Designing a minibinder against TsaE

The target is TsaE, a bacterial protein that helps make the tRNA modification threonylcarbamoyladenosine. The site combines an exposed strand and its neighbouring loop with a nearby helical stretch rich in charged residues. All structures here are computer models, and every gain or loss in binding comes from prediction, not experiment.

Target sequence: MLIATNSEKIDISLEDKTSELAKSFSRTLHKGDVVYFNGEIGVGKTTFIRHLINNLQQLNKINLTEVTSPTFNLVNEYDVGNFIIQHYDLYRLTNYKEIKNIGLFENKEEIVTLVEWPEKIKETIDNKIDLFFEYNDDLNKRYLTIKGVKNKK

Starting binder, 91 residues: MRAEFERLARFARARGFEVVSARVLEEGDDARYFLLIRAPPGSRASVNLRTIRLDERGGVPDSEADLREHARHASAAQAPFRDLLEDFLAE

Structure prediction before any mutation:
């Protein structure tokens, strides 16, 4: 079983590996956790999130839901049994003030928040977990690095 | 536009949707309205939360165009939201 915490670069080119890691990571999540998904389009962020959400649903015996990037909708919400997950996609937003108007972080202590395109956020969030998705030079392999916040901000 | 935005919020509530937030970002003569709504309890939607954004440029609203765009982008998982918006526009 793969490590669910801070890691060196992990090869996730095969979806089975992505699934395995997402399932492991999902079991470490608690209410109040914020997870930033860093990386370019198509690198595997939404695939990871799908496996994460569906694993929690399966473990809690809840019907699996279709998980896609929110895109135009900006946010999707999923009941996974033991908490609610809000999945934000900030790609379409260019103005911080718009981010404040969509409710990001307003209930964060009661839910798990997953954010794609977190570089759009200007404020610093303590105790966030960063996932870094990247391609290799030839674009035929994908890697994931996991970093948690260990020091005071 | 504010009256239409408020009418949409009331319309959604009347049909069992939760209005999670309703906000306005005003800059000069422009305004953007943000409505965050949740599908009714017991809904078959697999995506239960949706944002709706309405723009007012130079004091001129274009709510029908904005709402049709939101309805067009609704997936099958978001059918209750598409239905809501289409019903609203039909009135």
């Amino acid at each position: 079983m793969l490590i669910a915490t801070n890691s060196e670069k992990i090869d996730i080119s095969l979806e089975d590996k992505t699934s395995e890691l997402a399932k492991s990571f999902s079991r470490t999540l608690h209410k109040g956790d914020v997870v930033y998904f860093n990386g370019e389009i198509g690198v595997g962020k939404t695939t990871f999130i799908r496996h994460l959400i569906n694993n929690l649903q399966q473990l809690n015996k809840i019907n699996l839901t279709e998980v896609t990037s929110p895109t135009f909708n900006l946010v999707n919400e999923y009941d996974v049994g033991n908490f609610i997950i809000q999945h934000y996609d900030l790609y379409r937003l260019t103005n911080y003030k718009e981010i404040k108007n969509i409710g990001l972080f307003e209930n964060k202590e009661e839910i798990v928040t997953l954010v794609e395109w977190p570089e759009k956020i200007k404020e610093t969030i303590d105790n966030k977990i960063d996932l870094f998705f990247e391609y290799n030079d030839d674009l035929n392999k994908r890697y994931l690095t996991i970093k948690g916040v260990k020091n005071k901000k | 536009m504010r009256a239409e935005f408020e009418r949409l919020a009331r319309f959604a509530r009347a049909r069992g949707f939760e209005v999670v937030s309703a906000r306005v970002l005003e800059e000069g003569d422009d305004a953007r309205y943000f409505l965050l709504i949740r599908a009714p309890p017991g809904s078959r939607a697999s995506v239960n939360l949706r944002t709706i954004r309405l723009d007012e440029r130079g004091g001129v609203p274009d709510s029908e165009a904005d709402l049709r765009e939101h309805a067009r982008h609704a997936s099958a998982a978001q059918a209750p939201f598409r239905d809501l918006l289409e019903d609203f526009l039909a009135e």

At the start, the binder's third strand lies along target residues Asn73 to Glu77, its first two strands face target Lys97 to Glu106, and its second helix covers target Phe72. Each step mutates the incumbent, the best design so far.

Step 1. What does L49A/R50I/T51I do to the third strand, where all three original residues touch target Asn73 and binder Leu49 also rests on target Val75 and Glu77?

Prediction: The variant comes out ahead and becomes the incumbent. Binder Ile51 pairs backbones with target Asn73 and packs against Leu74, Val75 and Ile102. Binder Asn48 and Ala49 pair with target Glu77, while Ile50 stays on target Asn73. Better strand pairing and a covered hydrophobic patch probably help, though no mutation can be credited alone.

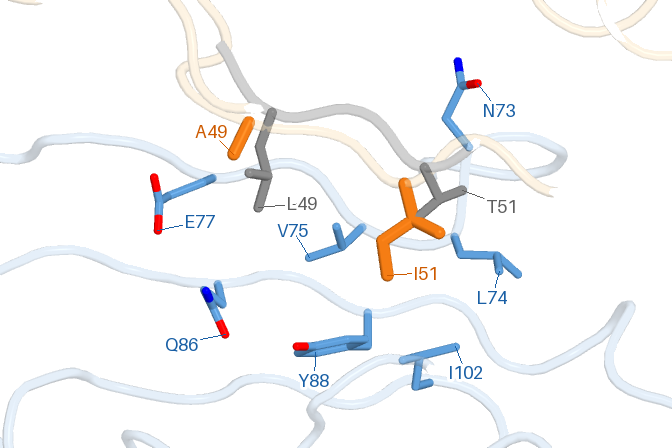
T51I and L49A near target Asn73, Val75, Glu77 and Ile102, with old side chains gray, new ones orange and target residues blue. Throughout, dashed lines are the polar contacts of just the one model drawn; some don't hold up in repeat predictions, and the text doesn't count them.

Step 2. Binder Leu36 only grazes target Val75, while Asn48 and Ala49 both bond to target Glu77. How does L36R/N48P/A49L fare?

Prediction: It comes out ahead, and all three mutations carry forward. Binder Arg36 hydrogen-bonds to target Gln86, Tyr88 and the Ile102 backbone. Pro48 and Leu49 lean on target Glu77, and the leucine regains Val75. Arginine's reach to new polar partners plausibly outweighs the lost backbone bonds.

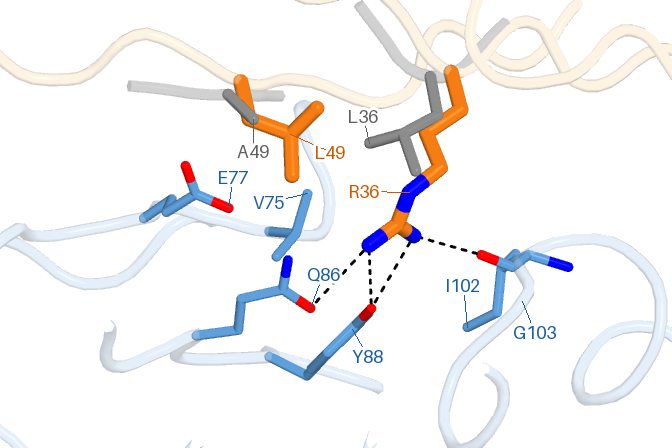
A49L and L36R beside target Val75, Glu77, Gln86, Tyr88 and Ile102.

Step 3. What follows from I50Y/R53E, given that binder Ile50 touches target Asn73, and Arg53 bonds to the target's Arg92 backbone and forms a salt bridge with its Glu98?

Prediction: This pair falls far behind. Tyr50 still touches target Asn73, and Glu53 pairs with target Arg92, but the bridge from this position to Glu98 disappears, as does binder Ile51's backbone pairing. The new salt bridge seems poor compensation.

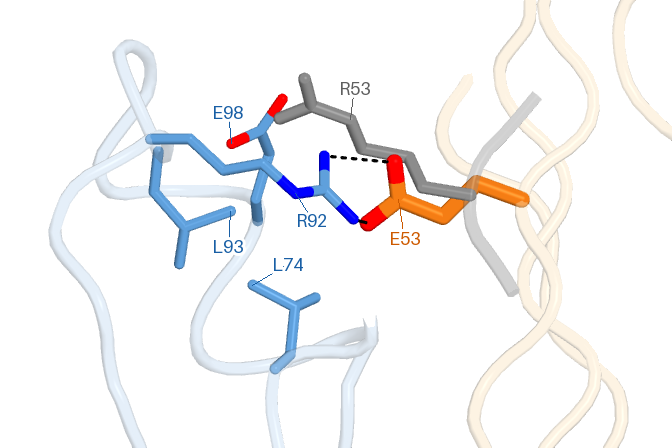
R53E among target Leu74, Arg92, Leu93 and Glu98.

Step 4. What if R36I/R53S replaces the binder arginines that engage target Gln86, Tyr88 and Ile102 on one side and Arg92 and Glu98 on the other?

Prediction: The design comes out far behind, with no reliable placement on the target. Both replacements are probably too short to reach the old partners, and isoleucine's side chain cannot hydrogen-bond.

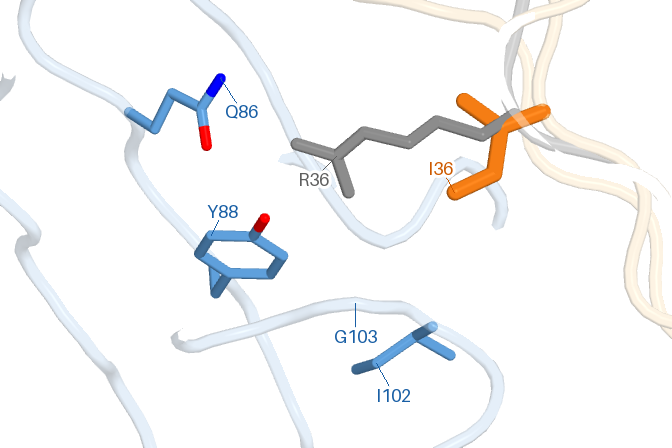
R36I, with the variant laid onto the earlier design's pose, near target Gln86, Tyr88 and Ile102.

Step 5. Binder Leu25 lies on target Lys97 and Glu98, Val47 on target Asn76 and Tyr78, and Leu49 on target Val75 and Glu77. Where does L25Q/V47A/L49M land?

Prediction: Far behind the incumbent. Gln25 adds hydrogen bonds to target Glu98 and Asn101, and Met49 keeps leucine's partners, but Ala47 loses target Asn76 and binder Arg36 loses target Gln86. The new polar bonds may not repay these losses.

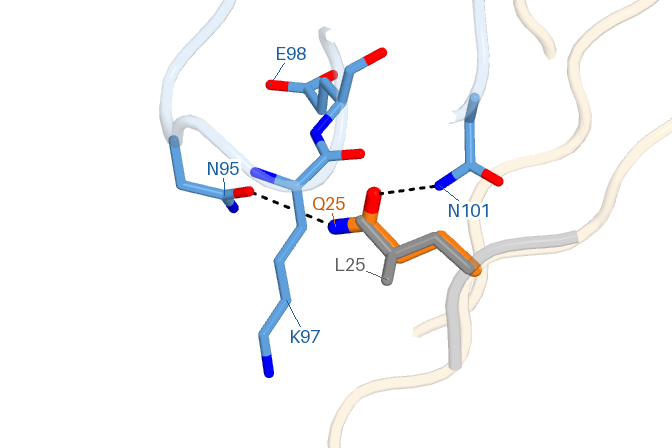
L25Q next to target Lys97, Glu98 and Asn101.

Step 6. How about I50Y/H70R, where binder Ile50 sits against target Asn73, and His70 hydrogen-bonds to that residue while touching target Phe72?

Prediction: The variant trails by a wide margin. Tyr50 makes no lasting contact, and Arg70 keeps only target Phe72. Losing both holds on Asn73 may contribute.

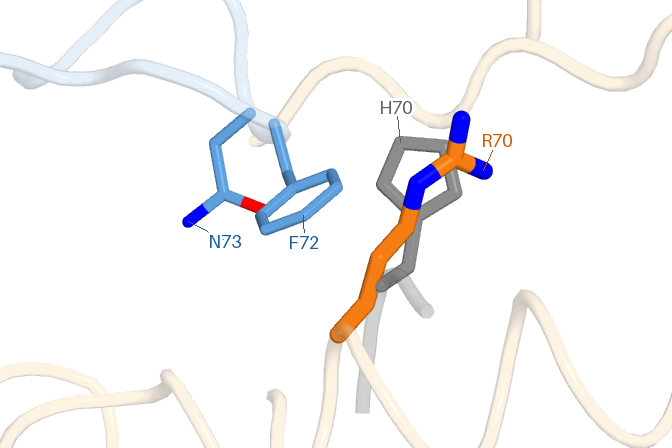
H70R beside target Phe72 and Asn73.

Step 7. Binder Leu49 covers target Val75 and Glu77, while Glu69 and His70 flank target Phe72. What comes of L49Y/E69F/H70T?

Prediction: It finishes far behind, and the model cannot settle on a bound arrangement. Tyrosine might crowd the target strand, but there are no trustworthy contacts to identify the cause.

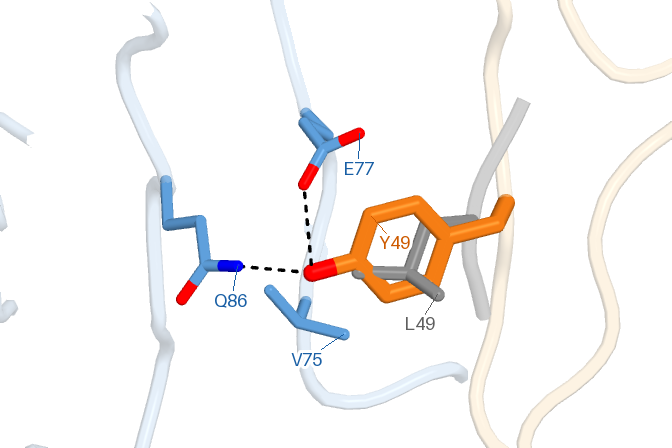
L49Y with target Val75, Glu77 and Gln86.

Step 8. Binder Ser46 only brushes target Thr65 and Glu77. What happens when S46G/I50Y/H70R changes it along with Ile50 and His70, both partners of target Asn73?

Prediction: This combination also comes out far behind. Gly46 stays marginal, Tyr50 touches target Asn73 this time, and Arg70 again lacks histidine's bond to it. Binder Gln78 loses its bond to target Asn76, yet the third strand gains backbone bonds, so the contacts explain the drop only in part.

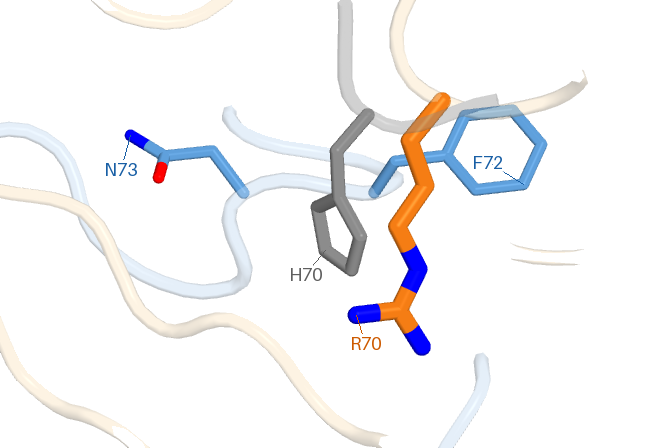
H70R and the neighbouring target residues Phe72 and Asn73.

Step 9. What is the effect of V24A/S46K, when binder Val24 just skims target Asn101, and Ser46 just skims target Thr65 and Glu77?

Prediction: The result is about level, and the incumbent stays. Ala24 and Lys46 remain at the fringe, the lysine also grazing target Asn63. Neither position appears to contribute much.

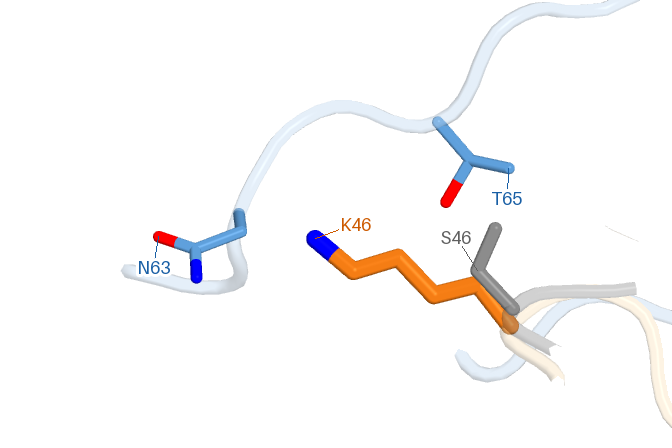
S46K near target Asn63 and Thr65.

Step 10. Binder Arg23 engages target Lys100, Asn101 and Glu106, Phe34 covers target Glu98, Asn101 and Ile102, and Arg36 bonds to target Gln86, Tyr88 and Ile102. How does R23H/F34V/R36K compare?

Prediction: It drops far behind. His23 keeps only target Asn101, and Val34 no longer reaches target Glu98. Lys36 trades target Gln86 for the Gly103 backbone. The smaller side chains seem unable to span the same partners, even where charge is preserved.

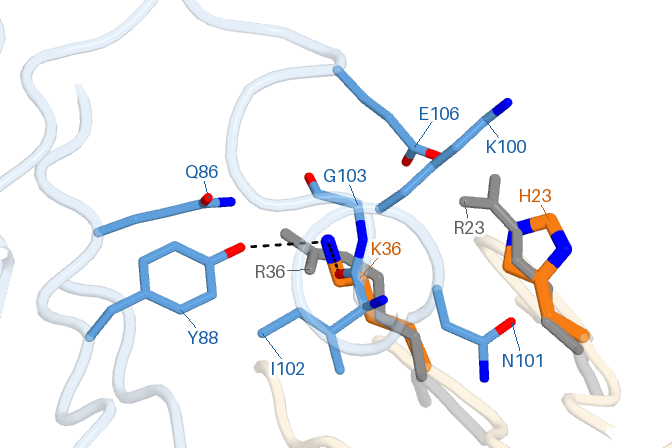
R36K and R23H with target Gln86, Tyr88, Asn101, Ile102 and Glu106.

Step 11. What does E27K/L49V/E69I bring, where binder Glu27 bonds to target Asn95 and Lys97, Leu49 covers target Val75 and Glu77, and Glu69 touches target Phe72?

Prediction: The design ends up far behind. Lys27 has no stable partner and Val49 loses target Val75, although Ile69 stays on target Phe72. Replacing the salt bridge to target Lys97 with a like charge is probably part of the cost.

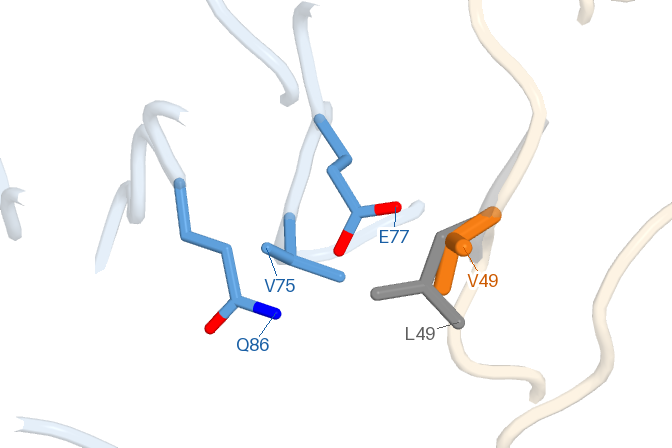
L49V beside target Val75, Glu77 and Gln86.

Step 12. Binder Ile50 rests on target Asn73, which Ala74 scarcely reaches, and Glu69 rests on target Phe72. What is expected of I50N/E69W/A74N?

Prediction: It comes out far behind. Asn50 and Trp69 keep the old partners and Asn74 finds none, while binder His70 loses both target Phe72 and Asn73. The bulky tryptophan may displace its neighbour, though it is not tested alone.

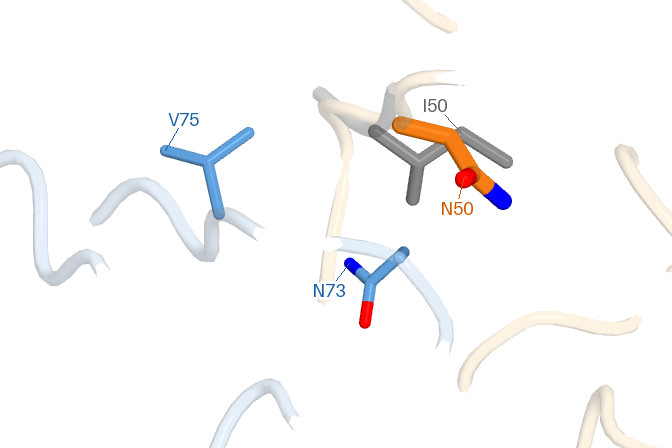
I50N near target Asn73 and Val75.

Step 13. What about R36A/I51L/H73F, given that binder Arg36 bonds to target Gln86, Tyr88 and Ile102, Ile51 sits on target Leu74, Val75 and Ile102, and His73 meets target Phe72?

Prediction: The variant lands far behind, without a dependable docked structure. As in step 4, removing Arg36 is a likely cause, but the other mutations may share the blame.

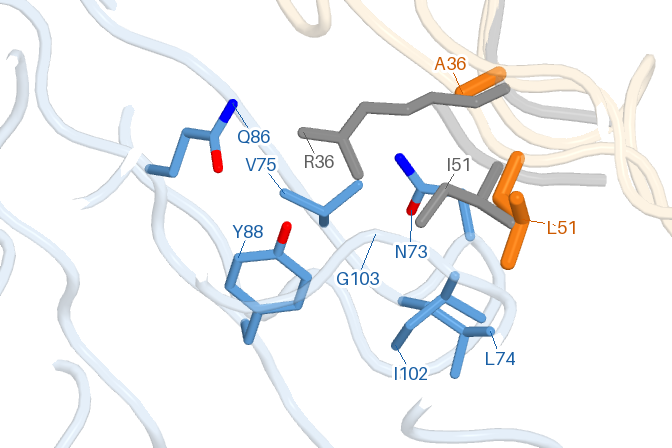
I51L and R36A among target Leu74, Val75, Gln86, Tyr88 and Ile102.

Step 14. Binder Pro48 touches target Glu77, Arg53 holds target Arg92 and Glu98, and His70 meets target Phe72 and Asn73. How does P48E/R53L/H70R turn out?

Prediction: It lags far behind. Glu48 gains a backbone bond but brings its charge near target Glu77 and Asp79. Arg70 likewise bonds to the target's Phe72 backbone but approaches its Arg92, and Leu53 makes almost no contact. Repulsion and the lost salt bridge plausibly outweigh the new bonds.

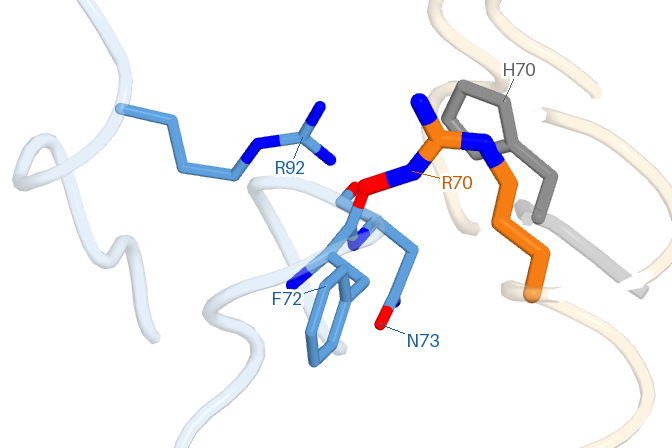
H70R with target Phe72, Asn73 and Arg92.

Step 15. What does R32W/A74L do, where binder Arg32 hydrogen-bonds to target Thr94 and forms a salt bridge with Glu98, and Ala74 hardly meets target Asn73?

Prediction: The pair comes out ahead, making a new incumbent. Trp32 lies against target Asn95 and Glu98, and binder Leu74 against target Asn73. Binder Arg53 adds packing on target Leu74 and Leu93. Broader packing appears to outweigh the lost polar contacts, which include binder His70's bond to target Asn73.

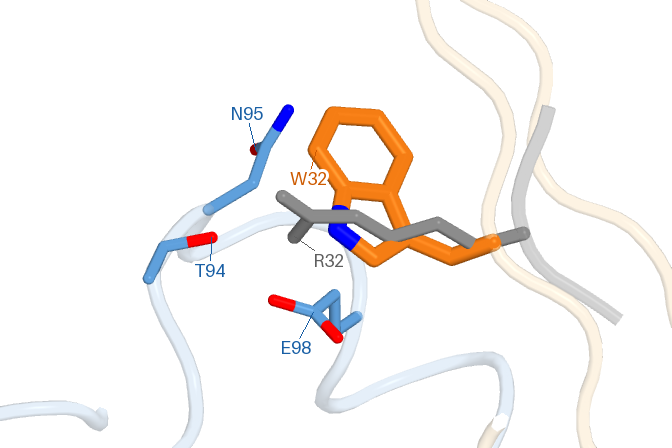
R32W beside target Thr94, Asn95 and Glu98.

Step 16. Binder Leu25, Phe34 and Arg53 all contact target Glu98, the first two by packing and the third by a salt bridge. What results from L25V/F34H/R53P?

Prediction: This variant comes out behind. Val25 touches target Lys97 and Asn101, and His34 keeps its packing while adding hydrogen bonds to target Glu98 and Asn101. Pro53 retains only target Leu74. Losing arginine's contacts, with a residue ill suited to strands, may more than cancel the gains.

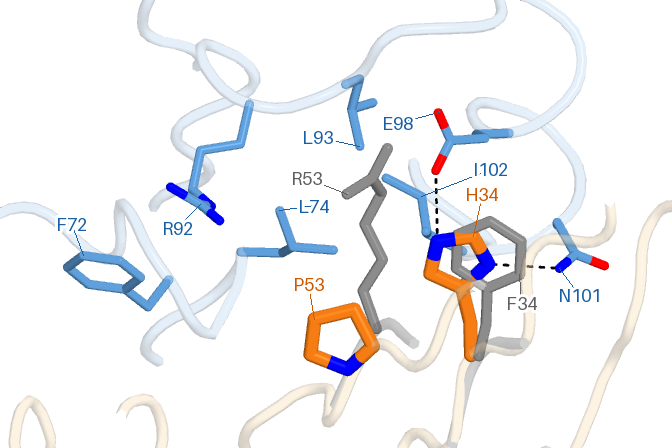
F34H and R53P among target Leu74, Arg92, Glu98, Asn101 and Ile102.

Step 17. How does W32R/R53L/A77D fare, when binder Trp32 lies on target Asn95 and Glu98, Arg53 spans target Leu74, Arg92, Leu93 and Glu98, and Ala77 has no consistent partner?

Prediction: It falls behind the incumbent. Arg32 forms a salt bridge with target Glu98, Leu53 touches target Leu74 and Arg92, and Asp77 reaches target Thr65 and Glu66. However, binder Leu74 leaves target Asn73. The new contacts apparently do not replace those given up.

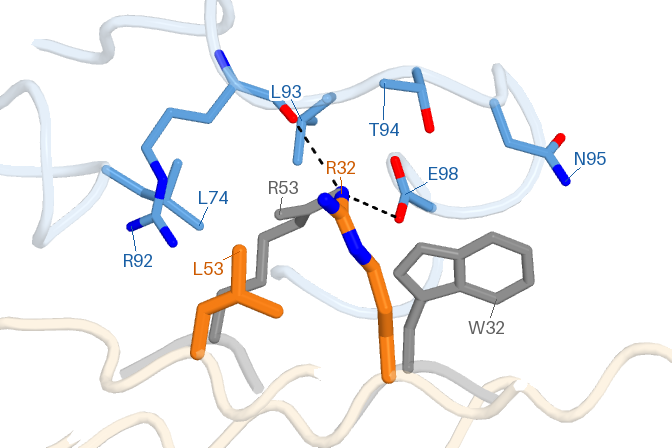
R53L and W32R near target Leu74, Arg92, Asn95 and Glu98.

The best design overall comes from step 15 and is far ahead of the start in the prediction, with a confidently modelled interface. It carries R32W/L36R/N48P/R50I/T51I/A74L, position 49 having returned to leucine.

Final binder: MRAEFERLARFARARGFEVVSARVLEEGDDAWYFLRIRAPPGSRASVPLIIIRLDERGGVPDSEADLREHARHLSAAQAPFRDLLEDFLAE

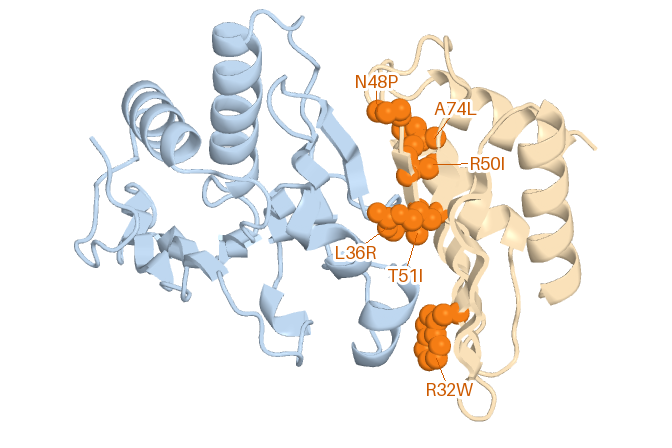
The whole final complex, with the target pale blue, the binder pale orange and side chains that differ from the start as orange spheres.

What does this target want from a binder? The predictions favor a mostly hydrophobic stretch along target Asn73 to Tyr78: binder Val47, Leu49, Ile50 and Ile51, the last also pairing backbones with the target. Around it they favor long charged side chains with specific partners. Binder Arg36 reaches target Gln86, Tyr88 and Ile102, while binder Arg23, Glu27, Arg38 and Arg53 form salt bridges with target Glu106, Lys97, Glu77 and Glu98, respectively. Large nonpolar side chains, binder Leu25, Trp32 and Phe34, cover the target helix. Binder Glu69, His70 and His73 surround target Phe72, with binder Leu74 on target Asn73.

The predictions disfavor designs that replace binder Arg36, Arg53, Glu69 or His70, put tyrosine or asparagine at position 50, shrink the packing side chains, or add charges beside like charges on the target. Extra hydrogen bonds do not by themselves ensure better predicted binding. Because every step combines mutations, these preferences are firmer for the combinations than for any single position.